# Fitting a minibinder to a tRNA methyltransferase

How does a small protein hold on to a surface where acidic side chains, small hydrophobic groups and exposed loop backbone lie side by side? Each has its own chemistry, and covering one can strip water from another. That was the problem posed by this site on tRNA (guanine-N(7)-)-methyltransferase from the Terrabacteria group.

The target sequence: MSIRTYKPRRGRVTPRQAAALDLRDGLLIDMDDAGFTLEGEWGGLPVIMEIGFGTGAATVEMAQQRLDLGLLAIDVHTPGIGDLLHRVRAAGLTNVRVMEADALEVLRAMIPEGSLAGYRLYFPDPWPKARHHKRRLVTPEHATLLGTRAKPSATWDLATDWAPYAEQMLDVLDAHPMWEGGVIARPSERPITRFEQTALDQGRAITDLRYVRTAD

The starting binder, a helical protein of 90 residues: MSRRRRKRKRRRREFILVIFKQEMIGILKVVVKESEEEGGVDEEEVREKYMKRAEEFIGQFDSIDEEELRQAKKIENDVFDSYMEEWRSR

Backbone model:
């Protein structure tokens, strides 16, 4: 049996972020946790997956507003994960779990079909250059994957300040058999973050979309 | 060609034009504010800076067709005229 001992370098984390990442209290869930289940973590609450959460300020505010929902927050940015862990603990929230992972891999490996109550995708990286569009989350194939893990009537909430990506989201999701919806007015439960305020101050339009998983 | 495909294309076009208008208003507000902070609004200079940024925005759309471009250019001009008329009356 070969022994593989390595720990990825965290890069540029602050001491507070490092302490938050090191605390083993079950809030940060590993991708290889064979014991992970939605029911085990949330006891039957409907679960929303948030993909990409920045520093987590909006995540905590939304979680506090809906203690009747489970929130699985997923990102790859180690400093931001440290910030969210700190904020969740400081707020005393018990309905949030966090993963440092690729959300698509979590969906494939850890999430049962028809199990999620919804998704939140707020301000995903737009990858503006055409050669990078394959890095965008919203594609027909990914919309199928998300659809297979969603319950009927599950919601997919999206927001972007990059208008060409808003167009792509609309094109992909309006054509997709598992999703129905479109552009909506800003939902009241989504707080304005410092990131969003900066985009507004620069004159950028914010597009909110909501899609619902079809019964098919 | 199905009716559903033509309906989706028409909906997409309507969305794009709404977003063009919203973004062009946002761009113009920023340009005017910058000019005020630099010591005053020269409308010809504002128009030039606004048009440059508006055209860069339009250029972000890879698949814009000839009709959409024509409508975007009309919106670009209408936004400038309407906003500056209101600004002058302040």
């Amino acid at each position: 049996m070969s022994i593989r001992t390595y720990k990825p370098r965290r890069g540029r984390v602050t001491p507070r972020q490092a302490a938050a990442l090191d605390l083993r209290d079950g809030l940060l869930i590993d991708m290889d946790d064979a014991g992970f289940t939605l029911e085990g973590e949330w006891g039957g609450l409907p679960v929303i997956m948030e993909i990409g959460f920045g520093t987590g300020a909006a995540t905590v505010e939304m979680a506090q507003q809906r203690l009747d929902l489970g929130l699985l927050a997923i990102d790859v940015h180690t400093p931001g994960i440290g910030d969210l862990l700190h904020r969740v603990r400081a707020a005393g929230l018990t309905n949030v779990r966090v993963m440092e992972a690729d959300a698509l891999e979590v969906l494939r490996a850890m999430i049962p079909e028809g199990s999620l109550a919804g998704y939140r995708l707020y301000f995903p990286d737009p990858w503006p250059k055409a050669r990078h569009h394959k890095r965008r989350l919203v594609t027909p194939e990914h919309a199928t994957l998300l659809g297979t893990r969603a319950k009927p009537s599950a919601t997919w909430d999206l927001a972007t300040d990059w208008a060409p990506y808003a167009e792509q989201m609309l094109d992909v999701l309006d054509a997709h058999p598992m999703w129905e919806g479109g552009v909506i007015a800003r939902p009241s439960e989504r707080p304005i973050t410092r990131f969003e305020q900066t985009a507004l101050d620069q004159g950028r339009a914010i597009t909110d979309l909501r899609y619902v998983r079809t019964a098919d | 060609m199905s009716r559903r495909r033509r309906k989706r294309k028409r909906r997409r076009r309507e969305f794009i034009l709404v977003i063009f208008k919203q973004e062009m208003i946002g761009i113009l507000k920023v340009v005017v504010k910058e000019s005020e902070e630099e010591g005053g609004v020269d409308e010809e200079e504002v128009r030039e800076k606004y048009m440059k940024r508006a055209e860069e925005f339009i250029g972000q759309f890879d698949s814009i067709d000839e009709e959409e471009l024509r409508q975007a250019k009309k919106i670009e001009n209408d936004v400038f005229d309407s906003y500056m008329e209101e600004w002058r009356s302040r």

All structures and outcomes here were predictions, with no affinity measurements behind them. Each mutant was made from, and compared with, the best design so far, which we will call the template. Replacements were always in the binder, and every residue numbered above 100 belongs to the target.

## 1. Arg5Glu/Val18Met

We begin on the binder's first helix, where neither Arg5 nor Val18 had a lasting contact with the target. The mutant came out ahead in the prediction and became the template.

Glu5 found no partner, Met18 grazed Val183, and the binder's Ile19 now rested against Ala163. The longer methionine may have extended the hydrophobic contact, although the two replacements were not tested separately.

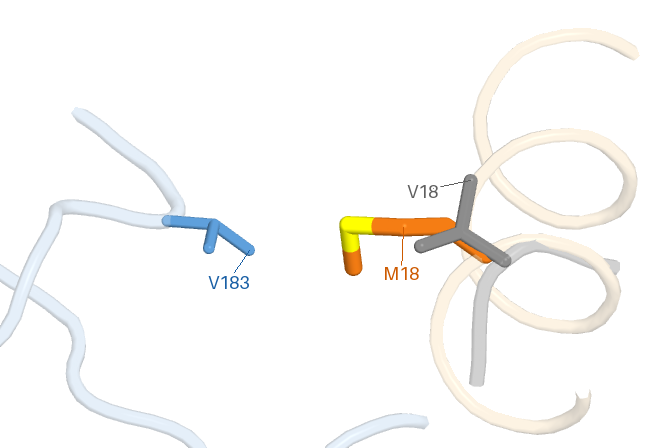
Val18Met near Val183, with the old side chain in gray, the new one in orange and the target in blue. Throughout, dashed lines are the polar contacts of just the one model drawn; only those that persist from model to model count as bonds in the text.

## 2. Glu23Tyr/Arg53Met

Now consider the target's loop. Glu23, on the first helix, lay against Arg204 and hydrogen-bonded to the backbone of Ala205, while Arg53, on the second, bonded to the backbone of Gln202. The predicted effect was strongly negative.

The mutant could not be placed reliably on the target. Removing two partners of the loop backbone was a plausible cause.

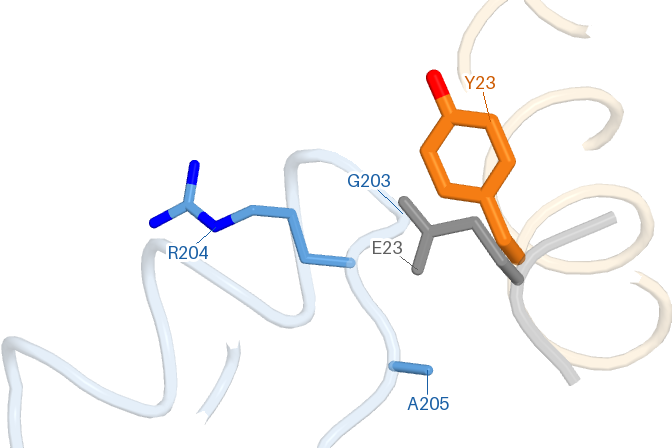
Glu23Tyr beside the target's Gly203, Arg204 and Ala205.

## 3. Arg11Val/Gln60Phe

Arg11, on the first helix, formed a salt bridge with Asp174, and Gln60, on the second, leaned on Trp162 and Pro164. This mutant scored far below the template.

No dependable complex emerged. Valine cannot form a salt bridge, and a rigid phenyl ring may have fitted poorly where glutamine had been.

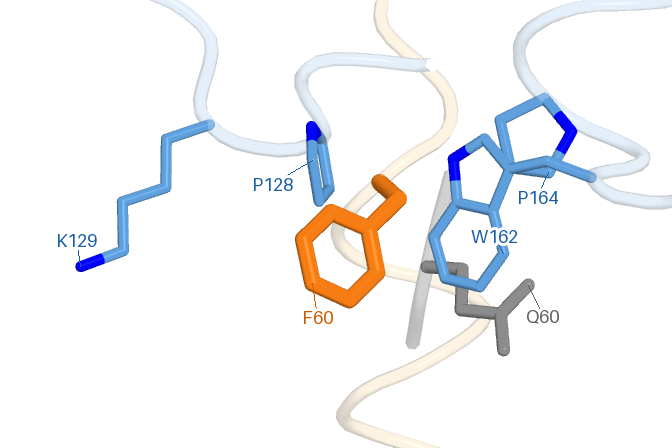
Gln60Phe with the target's Pro128, Lys129, Trp162 and Pro164.

## 4. Phe15Leu/Ser35Met

On the first helix, Phe15 spread across Ala166, Glu167, Leu170, Val183 and Thr207, whereas Ser35 had no regular partner. The pair was computed to be favorable and was carried forward.

Leu15 settled against Leu170, and Met35 stayed out of the interface. The binder's Arg12 gained a salt bridge to Asp171, while its Ile19 lost contact with Ala205. Perhaps the smaller leucine let the helix seat differently, though Met35 may also have contributed.

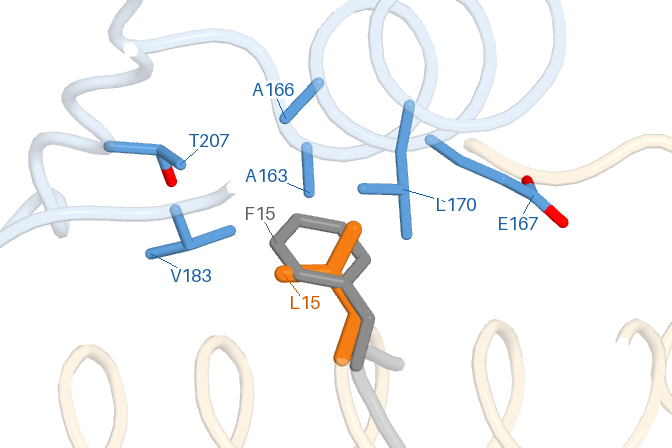
Phe15Leu among the target's Ala166, Glu167, Leu170, Val183 and Thr207.

## 5. Leu15Ile/Phe61Tyr

Leu15 touched Leu170, and Phe61, in a binder loop, covered Ala163, Pro164 and Glu167. The mutant was expected to be a much weaker binder.

Its position on the target was uncertain. Both replacements look conservative, but isoleucine branches next to the helix backbone, and tyrosine adds a hydroxyl that is costly to bury. Either could have spoiled the fit.

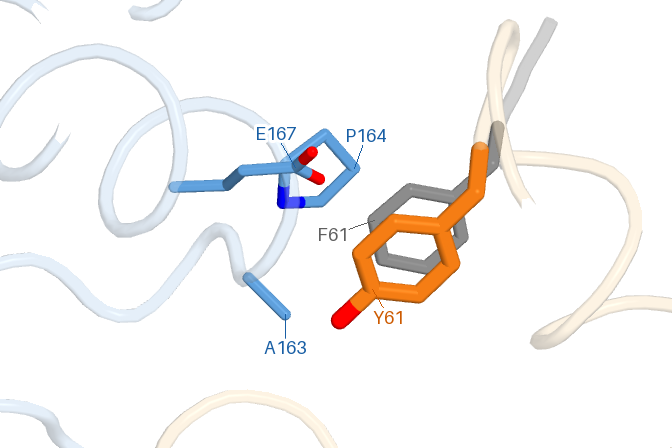
Phe61Tyr beside the target's Ala163, Pro164 and Glu167.

## 6. Glu23Trp/Phe61Val

Glu23 held the target's loop at Arg204 and Ala205, while Phe61 lay over the helical patch around Pro164. The mutant came out far behind in the prediction.

There was no trustworthy docked structure. Tryptophan's side chain cannot accept a hydrogen bond as glutamate does, and valine lacks a ring's reach, so both contacts may have suffered.

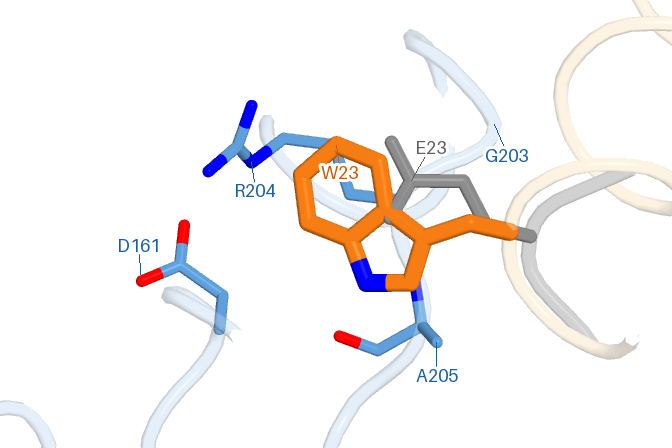
Glu23Trp, overlaid on the earlier design's pose, with the target's Asp161, Gly203, Arg204 and Ala205.

## 7. Ile27Met/Arg53Glu

Ile27, on the first helix, only brushed Gly203, and Arg53 hydrogen-bonded to the Gln202 backbone. The pair was computed to be highly unfavorable.

The binding arrangement was left unresolved. Glutamate reverses the charge and cannot donate arginine's hydrogen bond, a likely explanation, although Met27 could share the blame.

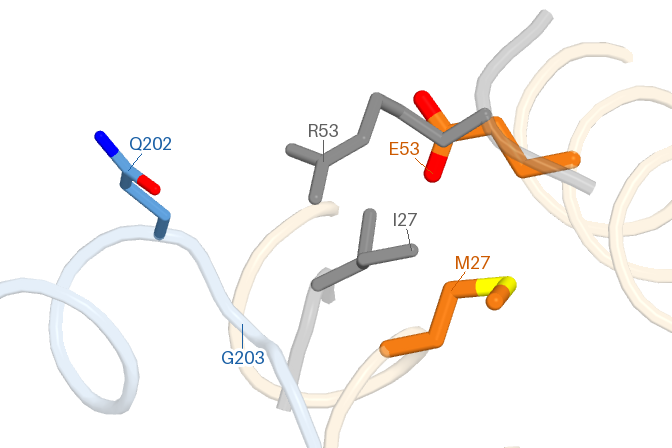
Ile27Met and Arg53Glu near the target's Gln202 and Gly203.

## 8. Ile19Val/Val30Leu

Along the first helix, Ile19 rested on Ala163, and Val30 skimmed the stretch from Leu200 to Gly203. The predicted effect was roughly neutral, and the template was kept.

Val19 made only glancing contact with Ala163, Ala205 and Thr207, while Leu30 pressed on Gln202. The binder's Leu15 gained contact with Glu167, but Ile16 lost it, Gln60 left Trp162, and the bridge from Arg12 to Asp171 broke. Gains and losses may have cancelled.

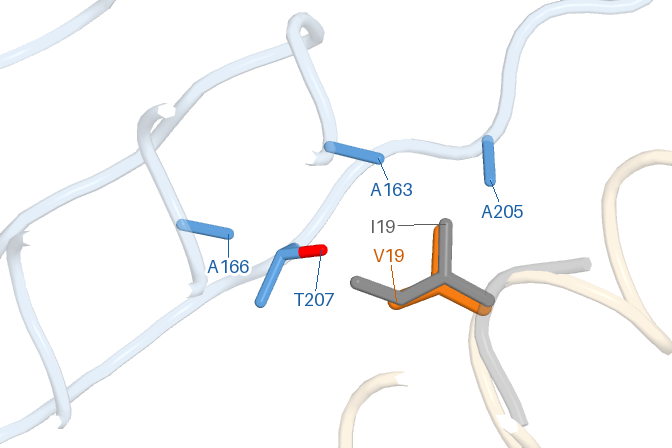
Ile19Val among the target's Ala163, Ala166, Ala205 and Thr207.

## 9. Ala72Leu

Ala72 sat on the third helix, with no persistent target contact. The mutant scored far above the template and took its place.

Leu72 did not engage the target either, yet the binder's Arg8 gained a salt bridge to Asp171, and its Ile27 closed onto Gly203. Direct contact cannot explain this result. Leucine may have firmed up the binder's own fold, helping to position the first helix.

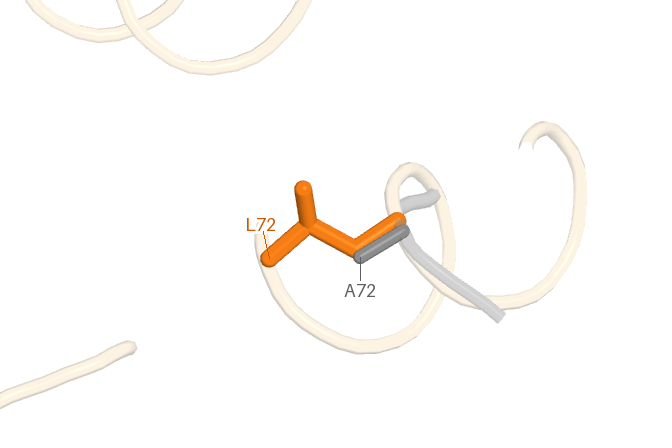
Ala72Leu, with no target residue near enough to be drawn.

## 10. Leu15His/Gly26Leu

Back on the first helix, Leu15 now nestled against Ala166 and Leu170, and Gly26 lightly touched Gly203. The predicted effect was large and negative.

No convincing placement was found. Histidine would put a polar ring on a hydrophobic patch, and a leucine in place of glycine might crowd the target's loop.

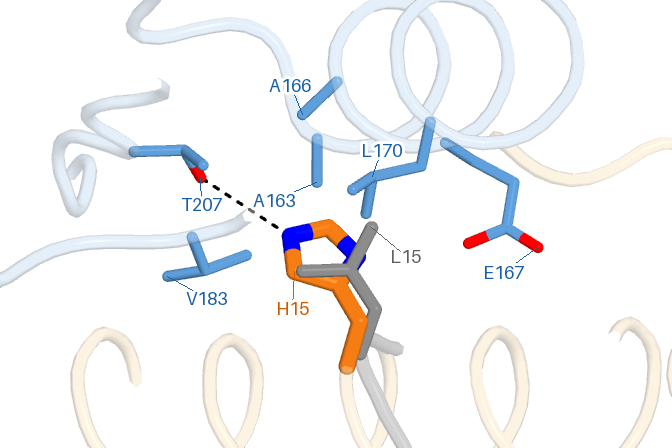
Leu15His among the target's Ala166, Glu167, Leu170 and Val183.

## 11. Arg12His/Phe57Val

Arg12, on the first helix, made salt bridges to Glu167 and Asp171, and Phe57, on the second, lay against Ala163. This mutant was expected to be a far weaker binder.

His12 still touched Glu167 and hydrogen-bonded to it, but the salt bridges were gone, and Val57 had no stable contact. Lost charge pairing and lost hydrophobic cover could each have mattered.

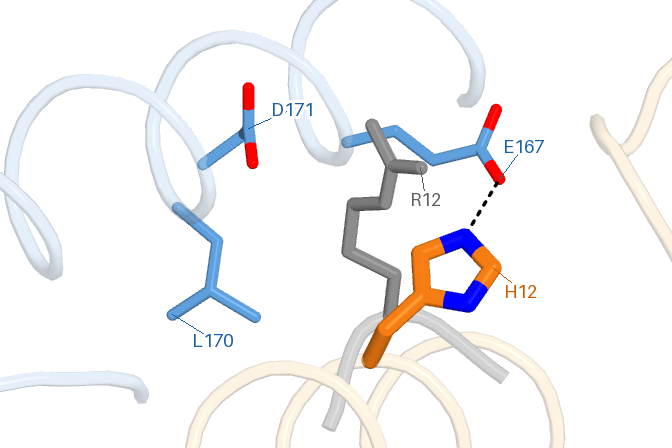
Arg12His beside the target's Glu167, Leu170 and Asp171.

## 12. Glu23His/Gln60Leu

Recall that Glu23 met Arg204 and the Ala205 backbone, while Gln60 met Trp162 and Pro164. Replacing both was computed to be very unfavorable.

Leu60 kept the same neighbors. His23 bonded instead to the backbone of Gly203, and the binder's Arg53 lost its bond to Gln202. This suggested a disturbed grip on the loop, without clearing Leu60.

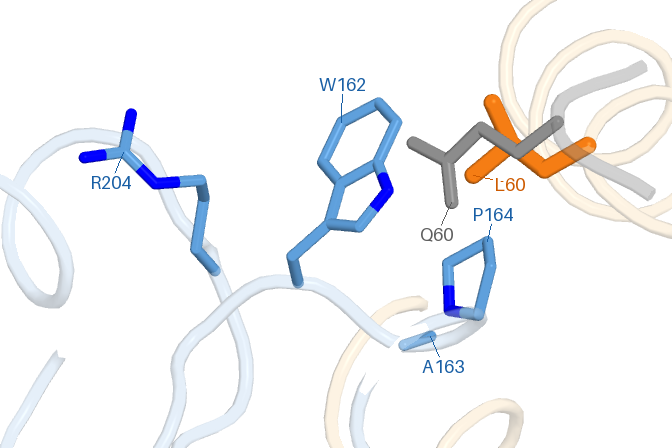
Gln60Leu with the target's Trp162, Ala163, Pro164 and Arg204.

## 13. Gln22Leu/Glu23Tyr

Gln22 made faint contact with Ala205 and Ile206, next to Glu23 and its backbone hydrogen bond. In the prediction, the mutant fell far behind the template.

The complex could not be modelled with confidence. As with the other rings tried at position 23, losing a carboxylate beside Arg204 may have been costly.

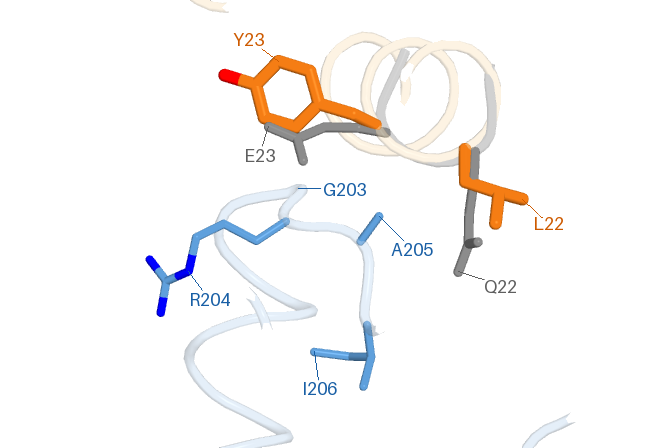
Gln22Leu and Glu23Tyr along the target's Gly203, Arg204, Ala205 and Ile206.

## 14. Phe57Met/Phe61Tyr

Both phenylalanines touched Ala163, with Phe61 extending to Pro164 and Glu167. The mutant scored far below the template.

It had no well-defined position on the target. Flat, nonpolar rings may cover this patch better than a flexible methionine or a hydroxyl-bearing tyrosine.

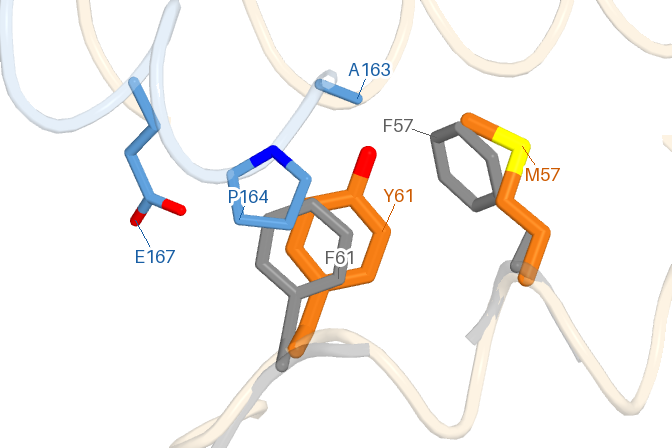
Phe57Met and Phe61Tyr near the target's Ala163, Pro164 and Glu167.

## 15. Val30Tyr

In the current template, Val30 sat against Asp201. The predicted effect of this single replacement was sharply negative.

Tyr30 only grazed Asp201. Since leucine had been tolerated here in mutant 8, the ring was perhaps too bulky, though the contacts alone did not explain so large a drop.

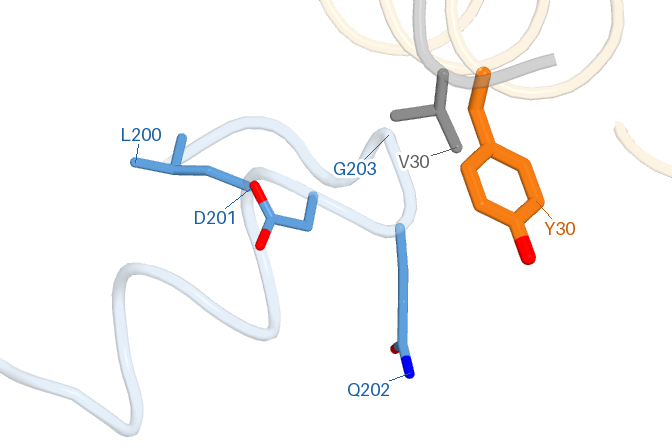
Val30Tyr beside the target's Leu200, Asp201, Gln202 and Gly203.

## What the target wants

The best design was mutant 9, carrying Arg5Glu/Phe15Leu/Val18Met/Ser35Met/Ala72Leu. It came out far ahead of the start in the prediction, with a confidently modelled interface.

Its sequence: MSRRERKRKRRRRELILMIFKQEMIGILKVVVKEMEEEGGVDEEEVREKYMKRAEEFIGQFDSIDEEELRQLKKIENDVFDSYMEEWRSR

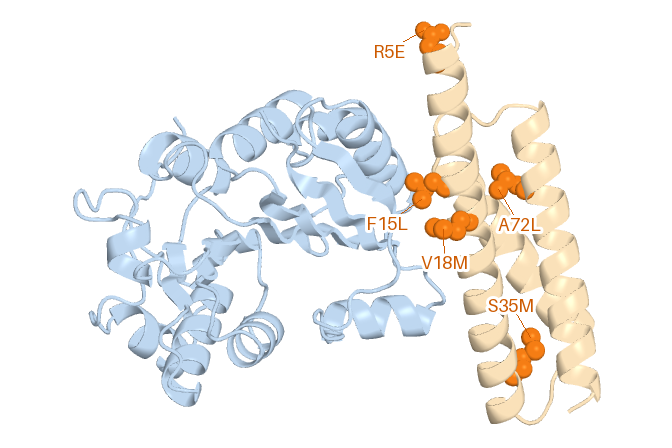
The whole final complex, with the target in pale blue, the binder in pale orange and side chains that differ from the start as orange spheres.

So what did the predictions favor? Facing the target's acidic Glu167, Asp171 and Asp174, they favored arginines at binder positions 8, 11 and 12. Beside these came aliphatic side chains: Leu15 on Ala166 and Leu170, Met18 on Val183, and Ile19 on Ala163. Phe57, Gln60 and Phe61 covered the patch from Trp162 to Pro164. Glu23 and Arg53 supplied hydrogen bonds to the target's backbone, with Ile27 and Val30 alongside. Away from the interface, leucine at 72 was the only gain traced to a single replacement.

The predictions disfavored removing the arginines at 11, 12 or 53, putting rings at 23 or 30, using isoleucine or histidine at 15, and replacing Phe57, Gln60 or Phe61. Except for Val30Tyr, those warnings came from paired replacements, so each position's share remained an inference.